# Mutating an antibody Fv against a rhodanese domain-containing protein

The target is a rhodanese domain-containing protein from Trypanosomatidae.

Target sequence: MANYSYMSPDELVELLDRPGSFTKVAVVDCRDSDRDCGIIVNSISVPTISSTAEVYEELAKTLFGEKKEIAVFHCAQSLIRGPKGANRFALAQKKLGYSLPVVYLLCGGWEAFYSMYGDVRPDLMYV

Starting Fv, numbered sequentially along each chain: VH: QVQLVQSGAEVKKPGASVKVSCKASGYTFTKDYIHWVRQAPGQGLEWMGYIFILFGFTKYNEKFKGKATMTSDTSASTAYMELSSLRSDDTAVYYCARQNYANIYGLYWGQGTTVTVSS VL: DIVMTQSPSTLSASVGDRVTITCKASQSVDTSVAWYQQKPGKAPKLLISDDGKLQSGVPSRFSGSGSGTEFTLTISSLQPDDFATYFCQQNLYSRKTFGQGTKLEIK

Modelled complex:
């Protein structure tokens, strides 16, 4: 019952490289204390461990109002906190009647993204 | 039904190396996290690291960096862990354990491989 | 690192008893704790996963509960097959950590 699609690190880089991507794409980081090791540039901190349903409703309103088309959720591995955050956001969207942004999960999470792109694309992250 | 079958028991001398295999069947191996966990005699479970098969990257428990090397062969549906410079306190049962996006709830374990290091 | 502390370390019980094993995490792990059963010479077997979900083929006498930092595994009426060592494991973070184990012995 996943309310999201998968996105590879390669696909995210391609997406972020499009002109105007930061107005259309939101990256939502579901990590907590482990976010300190590095972040994807302009990612929004929404820790699964401490975020309530109200937080996801406000996020859904914000991203819809900003006209975001795509929301990419992730955590360290995108196995637990990422899927939980993405599903909770999708439920908030459904409650509010929003069809956008389309929800994705970054496959492999921060750990895969940093391993693949940390050396060659430092412009996409703050380490 | 996913099954992980590990290679057989090994007896090694100090200073040698060993390569343990972990073969998966009945599933697409590419979206798997394969964890390695050791259990010394009479001891608890100690996480060593994982390999994420789809992108070929590894993460190690700092304690095992330089000791363990995790690799995979996707065409053979097999993950490997090599232990180098073996010492007597490396004597343990070594498990591979599977976690993936279809089975996020916990770990599914191979039968274990006993590695004994003695002079 | 998240430290998982189980209690008790050893538990003696009789067939038919209700037993409870506890696991305390050093920081919140939400509902993301798994429980494993391990018999001598065998690999751990997943019994209970995230949010207390009972795994397929696991008897309904096993149940798991808890969130945040405190978690319990309960066996409502012990059977001879249940004498084993039990481990909790936090599954929230990529670095997996396990409780030290609880050995459940026949009295």
């Amino acid at each position: 019952m996943a309310n999201y699609s998968y996105m590879s690190p390669d696909e995210l880089v391609e997406l972020l490289d499009r002109p105007g991507s930061f107005t259309k794409v939101a990256v939502v980081d579901c990590r907590d204390s482990d976010r300190d090791c590095g972040i994807i540039v302009n990612s929004i901190s929404v820790p699964t461990i401490s975020s309530t349903a109200e937080v996801y409703e406000e996020l859904a309103k914000t991203l819809f109002g900003e006209k975001k088309e795509i929301a990419v959720f992730h955590c360290a591995q995108s196995l637990i906190r990422g899927p939980k955050g993405a599903n909770r956001f999708a439920l908030a969207q459904k409650k509010l009647g929003y069809s956008l942004p389309v929800v994705y999960l970054l496959c492999g999470g921060w750990e895969a993204f940093y391993s693949m792109y940390g050396d060659v694309r430092p412009d996409l992250m703050y380490v | 039904q996913v099954q992980l079958v590990q290679s057989g028991a090994e007896v090694k001398k100090p200073g040698a190396s060993v390569k343990v295999s972990c073969k998966a069947s009945g599933y697409t191996f590419t979206k798997d996290y394969i964890h390695w966990v050791r259990q010394a005699p009479g001891q608890g479970l100690e996480w060593m690291g994982y390999i994420f098969i789809l992108f070929g990257f590894t993460k190690y428990n700092e304690k095992f960096k330089g000791k363990a090397t995790m690799t995979s062969d996707t065409s053979a549906s097999t993950a490997y862990m090599e232990l180098s410079s073996l010492r007597s306190d490396d004597t343990a049962v070594y498990y591979c354990a599977r976690q993936n996006y279809a089975n996020i709830y916990g770990l599914y374990w191979g039968q274990g491989t006993t590695v004994t290091v003695s002079s | 690192d998240i430290v998982m502390t189980q209690s008790p370390s050893t538990l003696s019980a009789s067939v038919g008893d209700r037993v409870t094993i506890t696991c305390k995490a050093s920081q919140s792990v939400d509902t993301s704790v798994a429980w494993y059963q391990q018999k001598p010479g065998k690999a751990p077997k997943l019994l209970i996963s995230d949010d207390g979900k009972l795994q397929s083929g696991v008897p309904s006498r096993f149940s798991g509960s808890g969130s945040g930092t405190e978690f319990t595994l309960t066996i409502s009426s012990l059977q001879p097959d249940d004498f084993a060592t039990y481990f909790c494991q936090q599954n929230l973070y990529s670095r997996k950590t396990f409780g030290q184990g609880t050995k459940l012995e026949i009295k």

All structures and outcomes here are computed predictions, untested by experiment.

## Light Lys96Arg

Problem: Light Lys96, in CDR-L3, only grazes target Gln77. How does the Lys96Arg mutant compare with the starting design?

Solution: Its predicted affinity falls short, so the start remains the best design so far. The mutant has no reliable pose, and the faint original contact does not explain the loss.

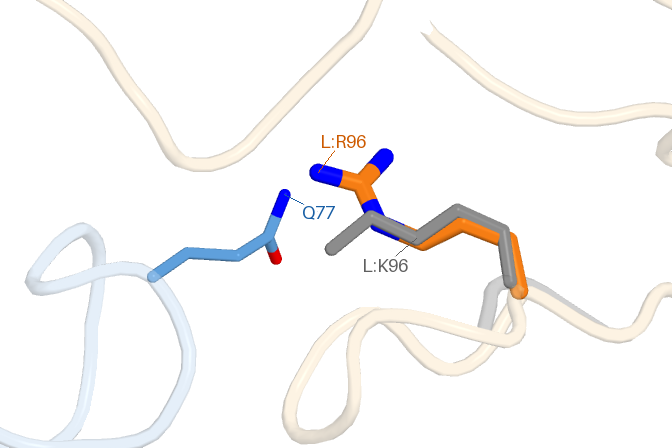
Light Lys96Arg overlaid on the starting pose, with the old side chain gray, the new one orange and target Gln77 blue. Only one of the repeated predictions is pictured each time, with dashes for its possible hydrogen bonds; only those that persist from model to model count as bonds in the text.

## Heavy Lys59Asn and light Tyr93Asp

Problem: Heavy Lys59 (CDR-H2) forms a salt bridge with target Glu111. Light Tyr93 (CDR-L3) hydrogen-bonds to target Asp32 and rests against Asp34 and Arg81. Could Lys59Asn with Tyr93Asp weaken binding?

Solution: Yes, binding is predicted to weaken greatly, and neither mutation is kept. No dependable pose emerges. Losing a salt bridge and putting negative charge beside the target's aspartates could both contribute.

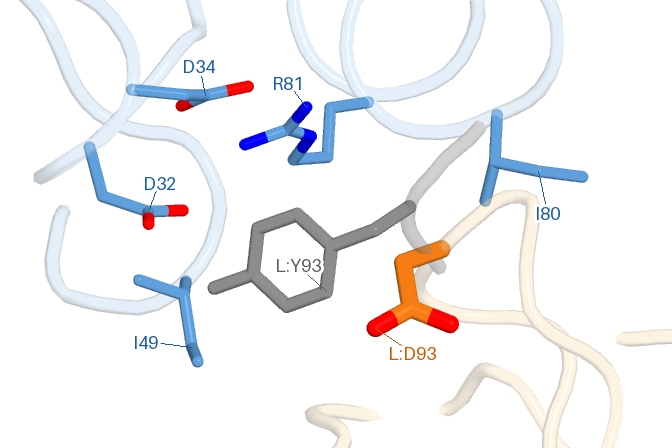
Light Tyr93Asp near target Asp32, Asp34 and Arg81.

## Heavy Tyr101Ile

Problem: Heavy Tyr101 (CDR-H3) touches target Tyr6, Ser78, Leu79 and Cys107, and hydrogen-bonds to the backbone of Gln77 and Gly108. What would you anticipate from Tyr101Ile?

Solution: Essentially no predicted change, so tyrosine stays. Isoleucine keeps only the contacts with target Tyr6 and Leu79, suggesting that hydrophobic packing matters more here than the hydrogen bonds.

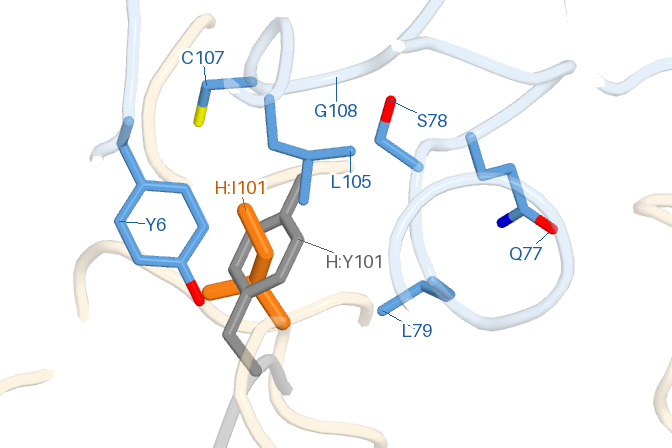
Heavy Tyr101Ile among target Tyr6, Ser78, Leu79 and Cys107.

## Heavy Tyr101Ala and light Ser94Ile

Problem: Heavy Tyr101 covers target Tyr6 and Leu79, while light Ser94 (CDR-L3) touches target Gln77 and hydrogen-bonds to Glu111. Is Tyr101Ala with Ser94Ile beneficial, detrimental or neutral?

Solution: Detrimental in the prediction, and the pair is dropped. The pose is uncertain, but alanine may be too small to preserve the packing, and isoleucine has no hydroxyl to offer target Glu111.

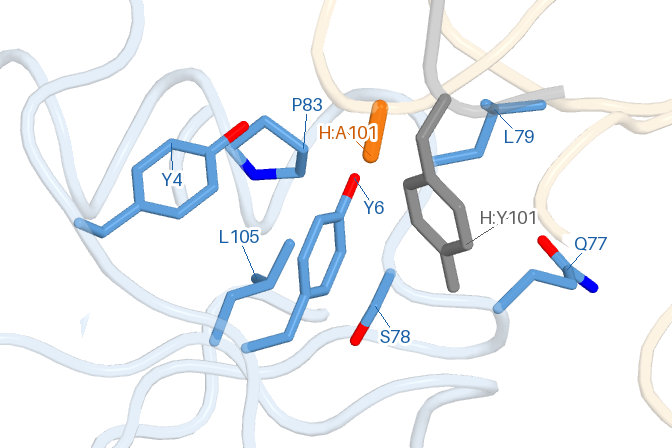
Heavy Tyr101Ala beside target Tyr6, Ser78 and Leu79.

## Heavy Tyr50Arg and light Ser28Asp

Problem: Heavy Tyr50 (CDR-H2) lies against target Gln77 and hydrogen-bonds to Glu111. Light Ser28 (CDR-L1) makes no lasting contact. How does Tyr50Arg with Ser28Asp compare with the best design so far?

Solution: It trails in predicted affinity, lacks a trustworthy pose and is set aside. Arginine may fit tyrosine's space poorly despite the nearby glutamate, though the light mutation could share the blame.

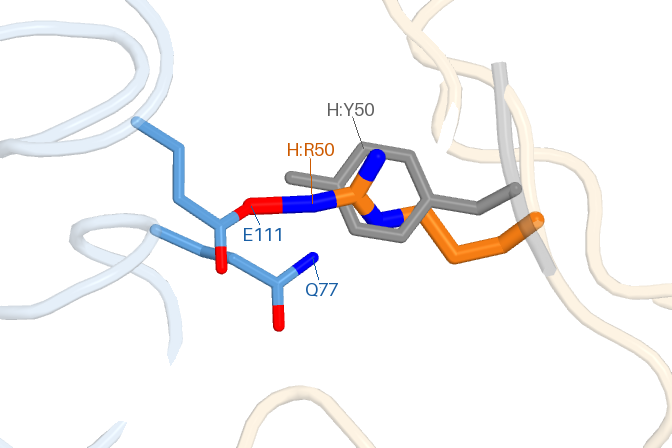
Heavy Tyr50Arg with target Gln77 and Glu111.

## Light Asn91Trp and Ser94Gln

Problem: In CDR-L3, light Asn91 just brushes target Ile80, and light Ser94 meets target Gln77 and Glu111. Could Asn91Trp with Ser94Gln weaken the interaction?

Solution: Yes, weaker binding is expected, and both are discarded. This mutant cannot be placed reliably. Both side chains grow, so crowding is a plausible cause.

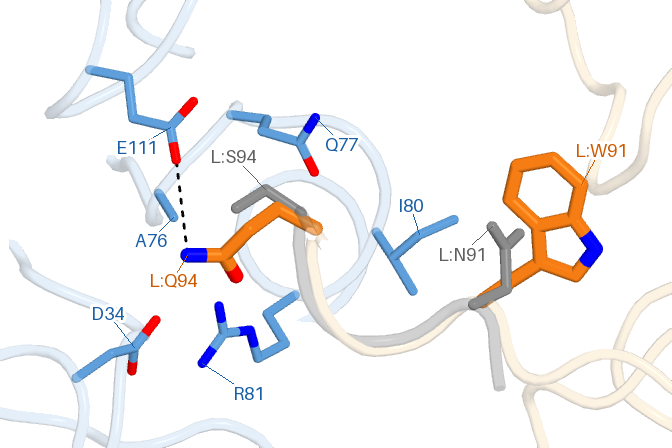
Light Ser94Gln and Asn91Trp near target Gln77, Ile80 and Glu111.

## Heavy Tyr50Phe

Problem: Heavy Tyr50Phe keeps the ring that meets target Gln77 and removes the hydroxyl that bonds to Glu111. What outcome would you expect?

Solution: A decline in predicted binding, so tyrosine remains. Although the pose is unresolved, this minimal change suggests that the hydrogen bond matters.

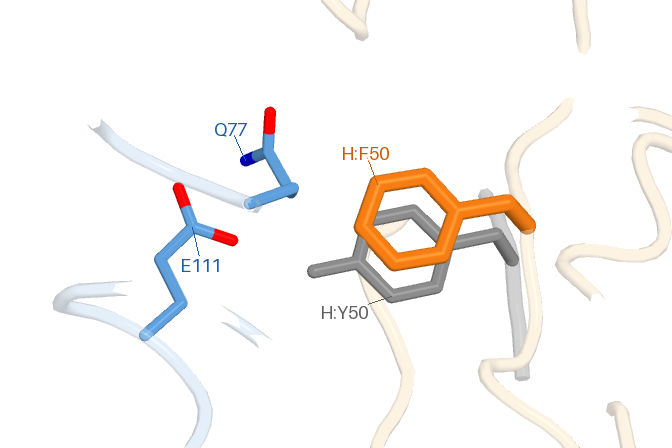
Heavy Tyr50Phe beside target Gln77 and Glu111.

## Light Asn91Asp and Tyr93Glu

Problem: Light Asn91 skims target Ile80, and light Tyr93 sits against target Asp32, Asp34 and Arg81. Which label suits Asn91Asp with Tyr93Glu: beneficial, detrimental or neutral?

Solution: Strongly detrimental, by prediction, and neither is retained. There is no convincing pose. As with light Tyr93Asp, an acid replaces a ring beside target aspartates and may be repelled, though neither mutant isolates that effect.

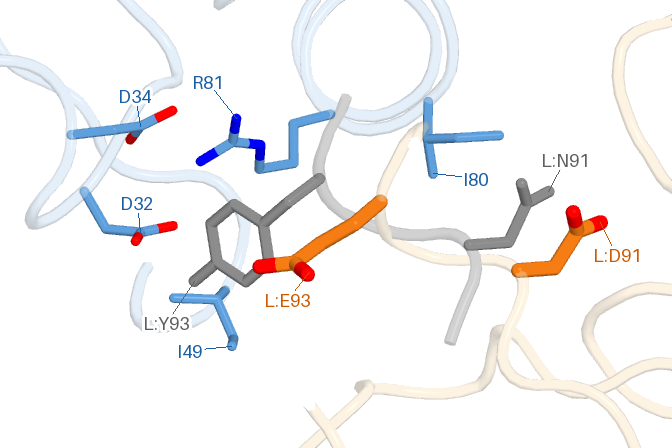
Light Tyr93Glu and Asn91Asp near target Asp32, Asp34, Ile80 and Arg81.

## Heavy Tyr33Lys

Problem: Heavy Tyr33 (CDR-H1) nestles against target Gln77 and Leu79 and hydrogen-bonds to the Gln77 backbone. How does Tyr33Lys measure up to the best design so far?

Solution: It falls far short in predicted affinity and is rejected. Its placement is unclear, but a flexible, charged lysine probably cannot replace a flat ring against hydrophobic target Leu79.

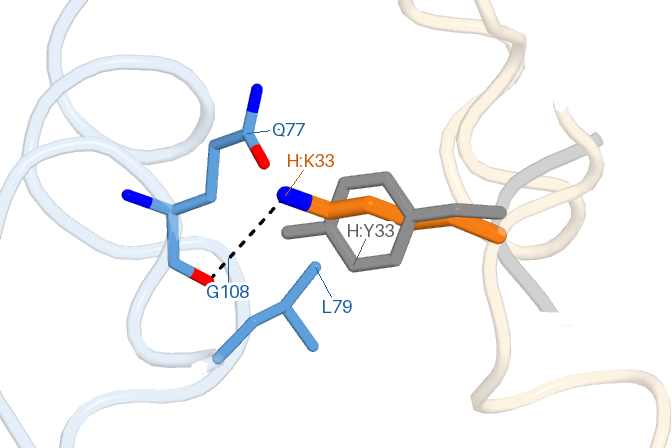
Heavy Tyr33Lys with target Gln77, Leu79 and Gly108.

## Heavy Gln99Met and Ile104Leu

Problem: In CDR-H3, heavy Gln99 touches target Leu79, and heavy Ile104 rests on target Leu79 and Ile80. Could Gln99Met with Ile104Leu weaken binding?

Solution: Yes, predicted binding weakens, and neither is kept. No clear pose is available. Both replacements are hydrophobic, like this patch, so shape may be the trouble.

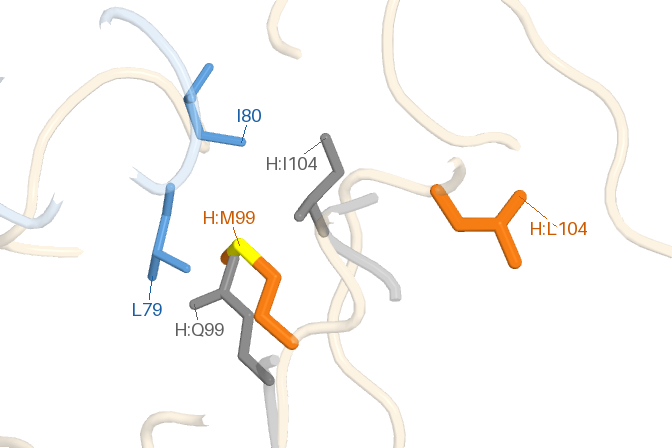
Heavy Gln99Met and Ile104Leu beside target Leu79 and Ile80.

## Heavy Phe57Val and Ala102His

Problem: Heavy Phe57 (CDR-H2) leans on a target helix at Glu111, Ala112 and Ser115. Heavy Ala102 (CDR-H3) has no consistent contact. What would you anticipate from Phe57Val with Ala102His?

Solution: A large predicted improvement, making this the best design so far. Valine touches target Ala112, Ser115 and Met116, while histidine finds no steady partner. Light Gln27 gains a hydrogen bond to target Ser33, and light Asp30 replaces light Leu92 against target Ile49. Compact valine may suit the helix better, but the credit cannot be divided.

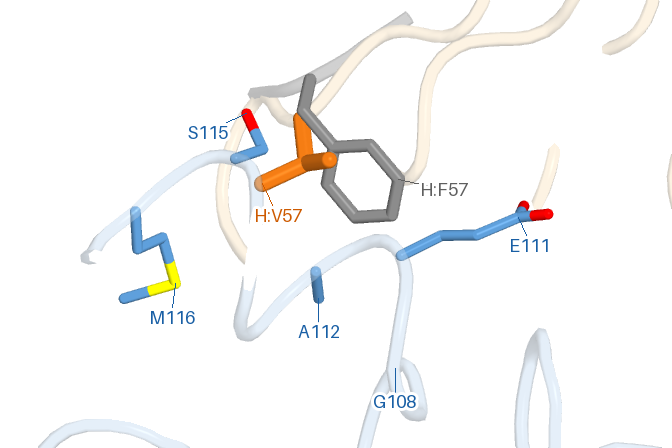
Heavy Phe57Val near target Glu111, Ala112, Ser115 and Met116.

## Heavy Phe55Tyr and light Lys96Arg

Problem: Heavy Phe55 (CDR-H2) contacts target Ser8, Pro9, Cys107 and Met116, while light Lys96 hardly reaches target Gln77. Is Phe55Tyr with Lys96Arg beneficial, detrimental or neutral?

Solution: Beneficial in the prediction, and both carry forward. Tyrosine lies against target Pro9, Cys107 and Met116, and arginine hydrogen-bonds to target Gln77. The contacts just gained by light Gln27 and Asp30 disappear. Since Lys96Arg alone sets the starting design back, the gain may come from tyrosine or depend on the combined mutations.

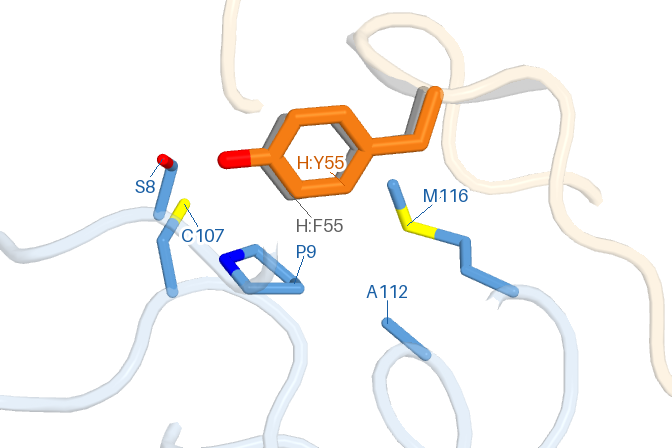
Heavy Phe55Tyr among target Ser8, Pro9, Cys107 and Met116.

## Heavy Tyr55Trp and Tyr101Asn

Problem: Heavy Tyr55 meets target Pro9, Cys107 and Met116. Heavy Tyr101 covers the patch around target Tyr6 and Leu79 and hydrogen-bonds to the nearby backbone. How does Tyr55Trp with Tyr101Asn compare with the best design so far?

Solution: Its predicted affinity is far lower, and both are dropped. Tryptophan also reaches target Ser8 and Ala112, but asparagine only touches target Leu79 and hydrogen-bonds to the Ser78 backbone. Heavy Lys31 and Phe52 lose contacts too. Reduced hydrophobic packing at heavy position 101 is a plausible cause, though tryptophan's bulk may contribute.

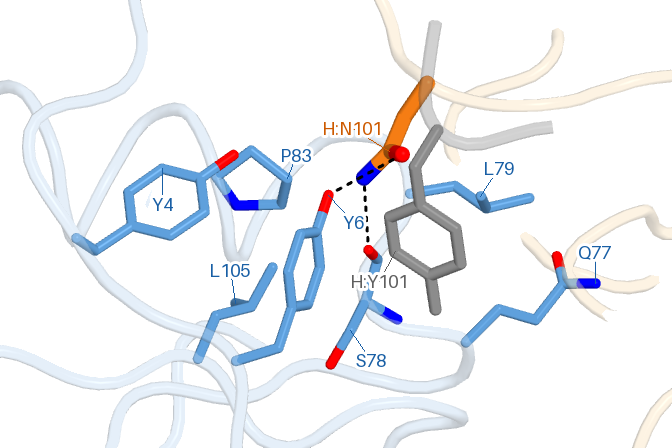
Heavy Tyr101Asn near target Tyr6, Ser78 and Leu79.

## Heavy Ile104Pro

Problem: Heavy Ile104 sits against target Leu79 and Ile80. Could Ile104Pro weaken the interaction?

Solution: Unlikely; binding is predicted to strengthen, and proline is kept. It touches the same residues, while light Asp30 regains target Ile49 and light Asp50 loses its salt bridge to target Lys84. These contacts do not clearly explain the gain; proline may stiffen CDR-H3 in a suitable shape.

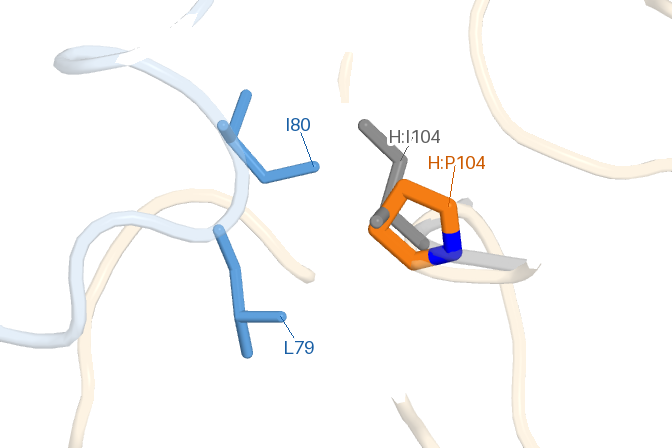
Heavy Ile104Pro beside target Leu79 and Ile80.

## What this target wants from a binder

The best design overall carries heavy Phe55Tyr, Phe57Val, Ala102His and Ile104Pro, plus light Lys96Arg. It has a confidently modelled interface and is predicted to bind far better than the start.

Final sequence: VH: QVQLVQSGAEVKKPGASVKVSCKASGYTFTKDYIHWVRQAPGQGLEWMGYIFILYGVTKYNEKFKGKATMTSDTSASTAYMELSSLRSDDTAVYYCARQNYHNPYGLYWGQGTTVTVSS VL: DIVMTQSPSTLSASVGDRVTITCKASQSVDTSVAWYQQKPGKAPKLLISDDGKLQSGVPSRFSGSGSGTEFTLTISSLQPDDFATYFCQQNLYSRRTFGQGTKLEIK

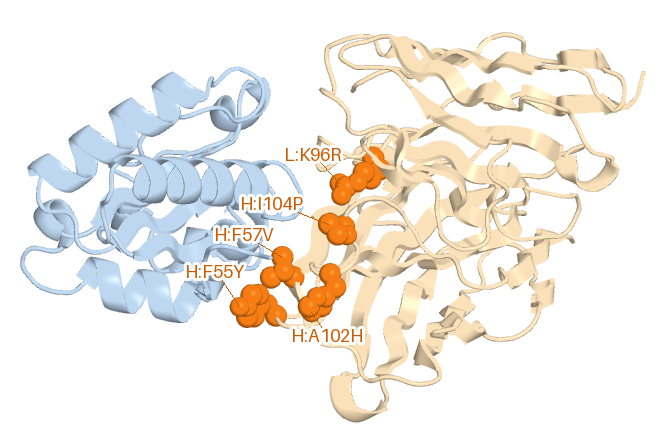
The final complex, with the target pale blue, the binder pale orange and side chains that differ from the start as orange spheres.

Around target Leu79 and Ile80, the predictions favor heavy Tyr33, a sizeable hydrophobic side chain (tyrosine or isoleucine) at heavy 101, and proline at heavy 104. Near target Gln77 and Glu111, they favor keeping polar partners: the heavy Tyr50 hydroxyl and, less certainly, heavy Lys59 and light Ser94. Heavy Tyr55 and Val57 appear to suit the surface around target Met116, though each arrives with another mutation.

The predictions argue against lysine at heavy 33. Paired mutations also suggest avoiding alanine or asparagine at heavy 101, extra bulk at light 91 and 94, and acids in place of light Tyr93 beside target Asp32 and Asp34.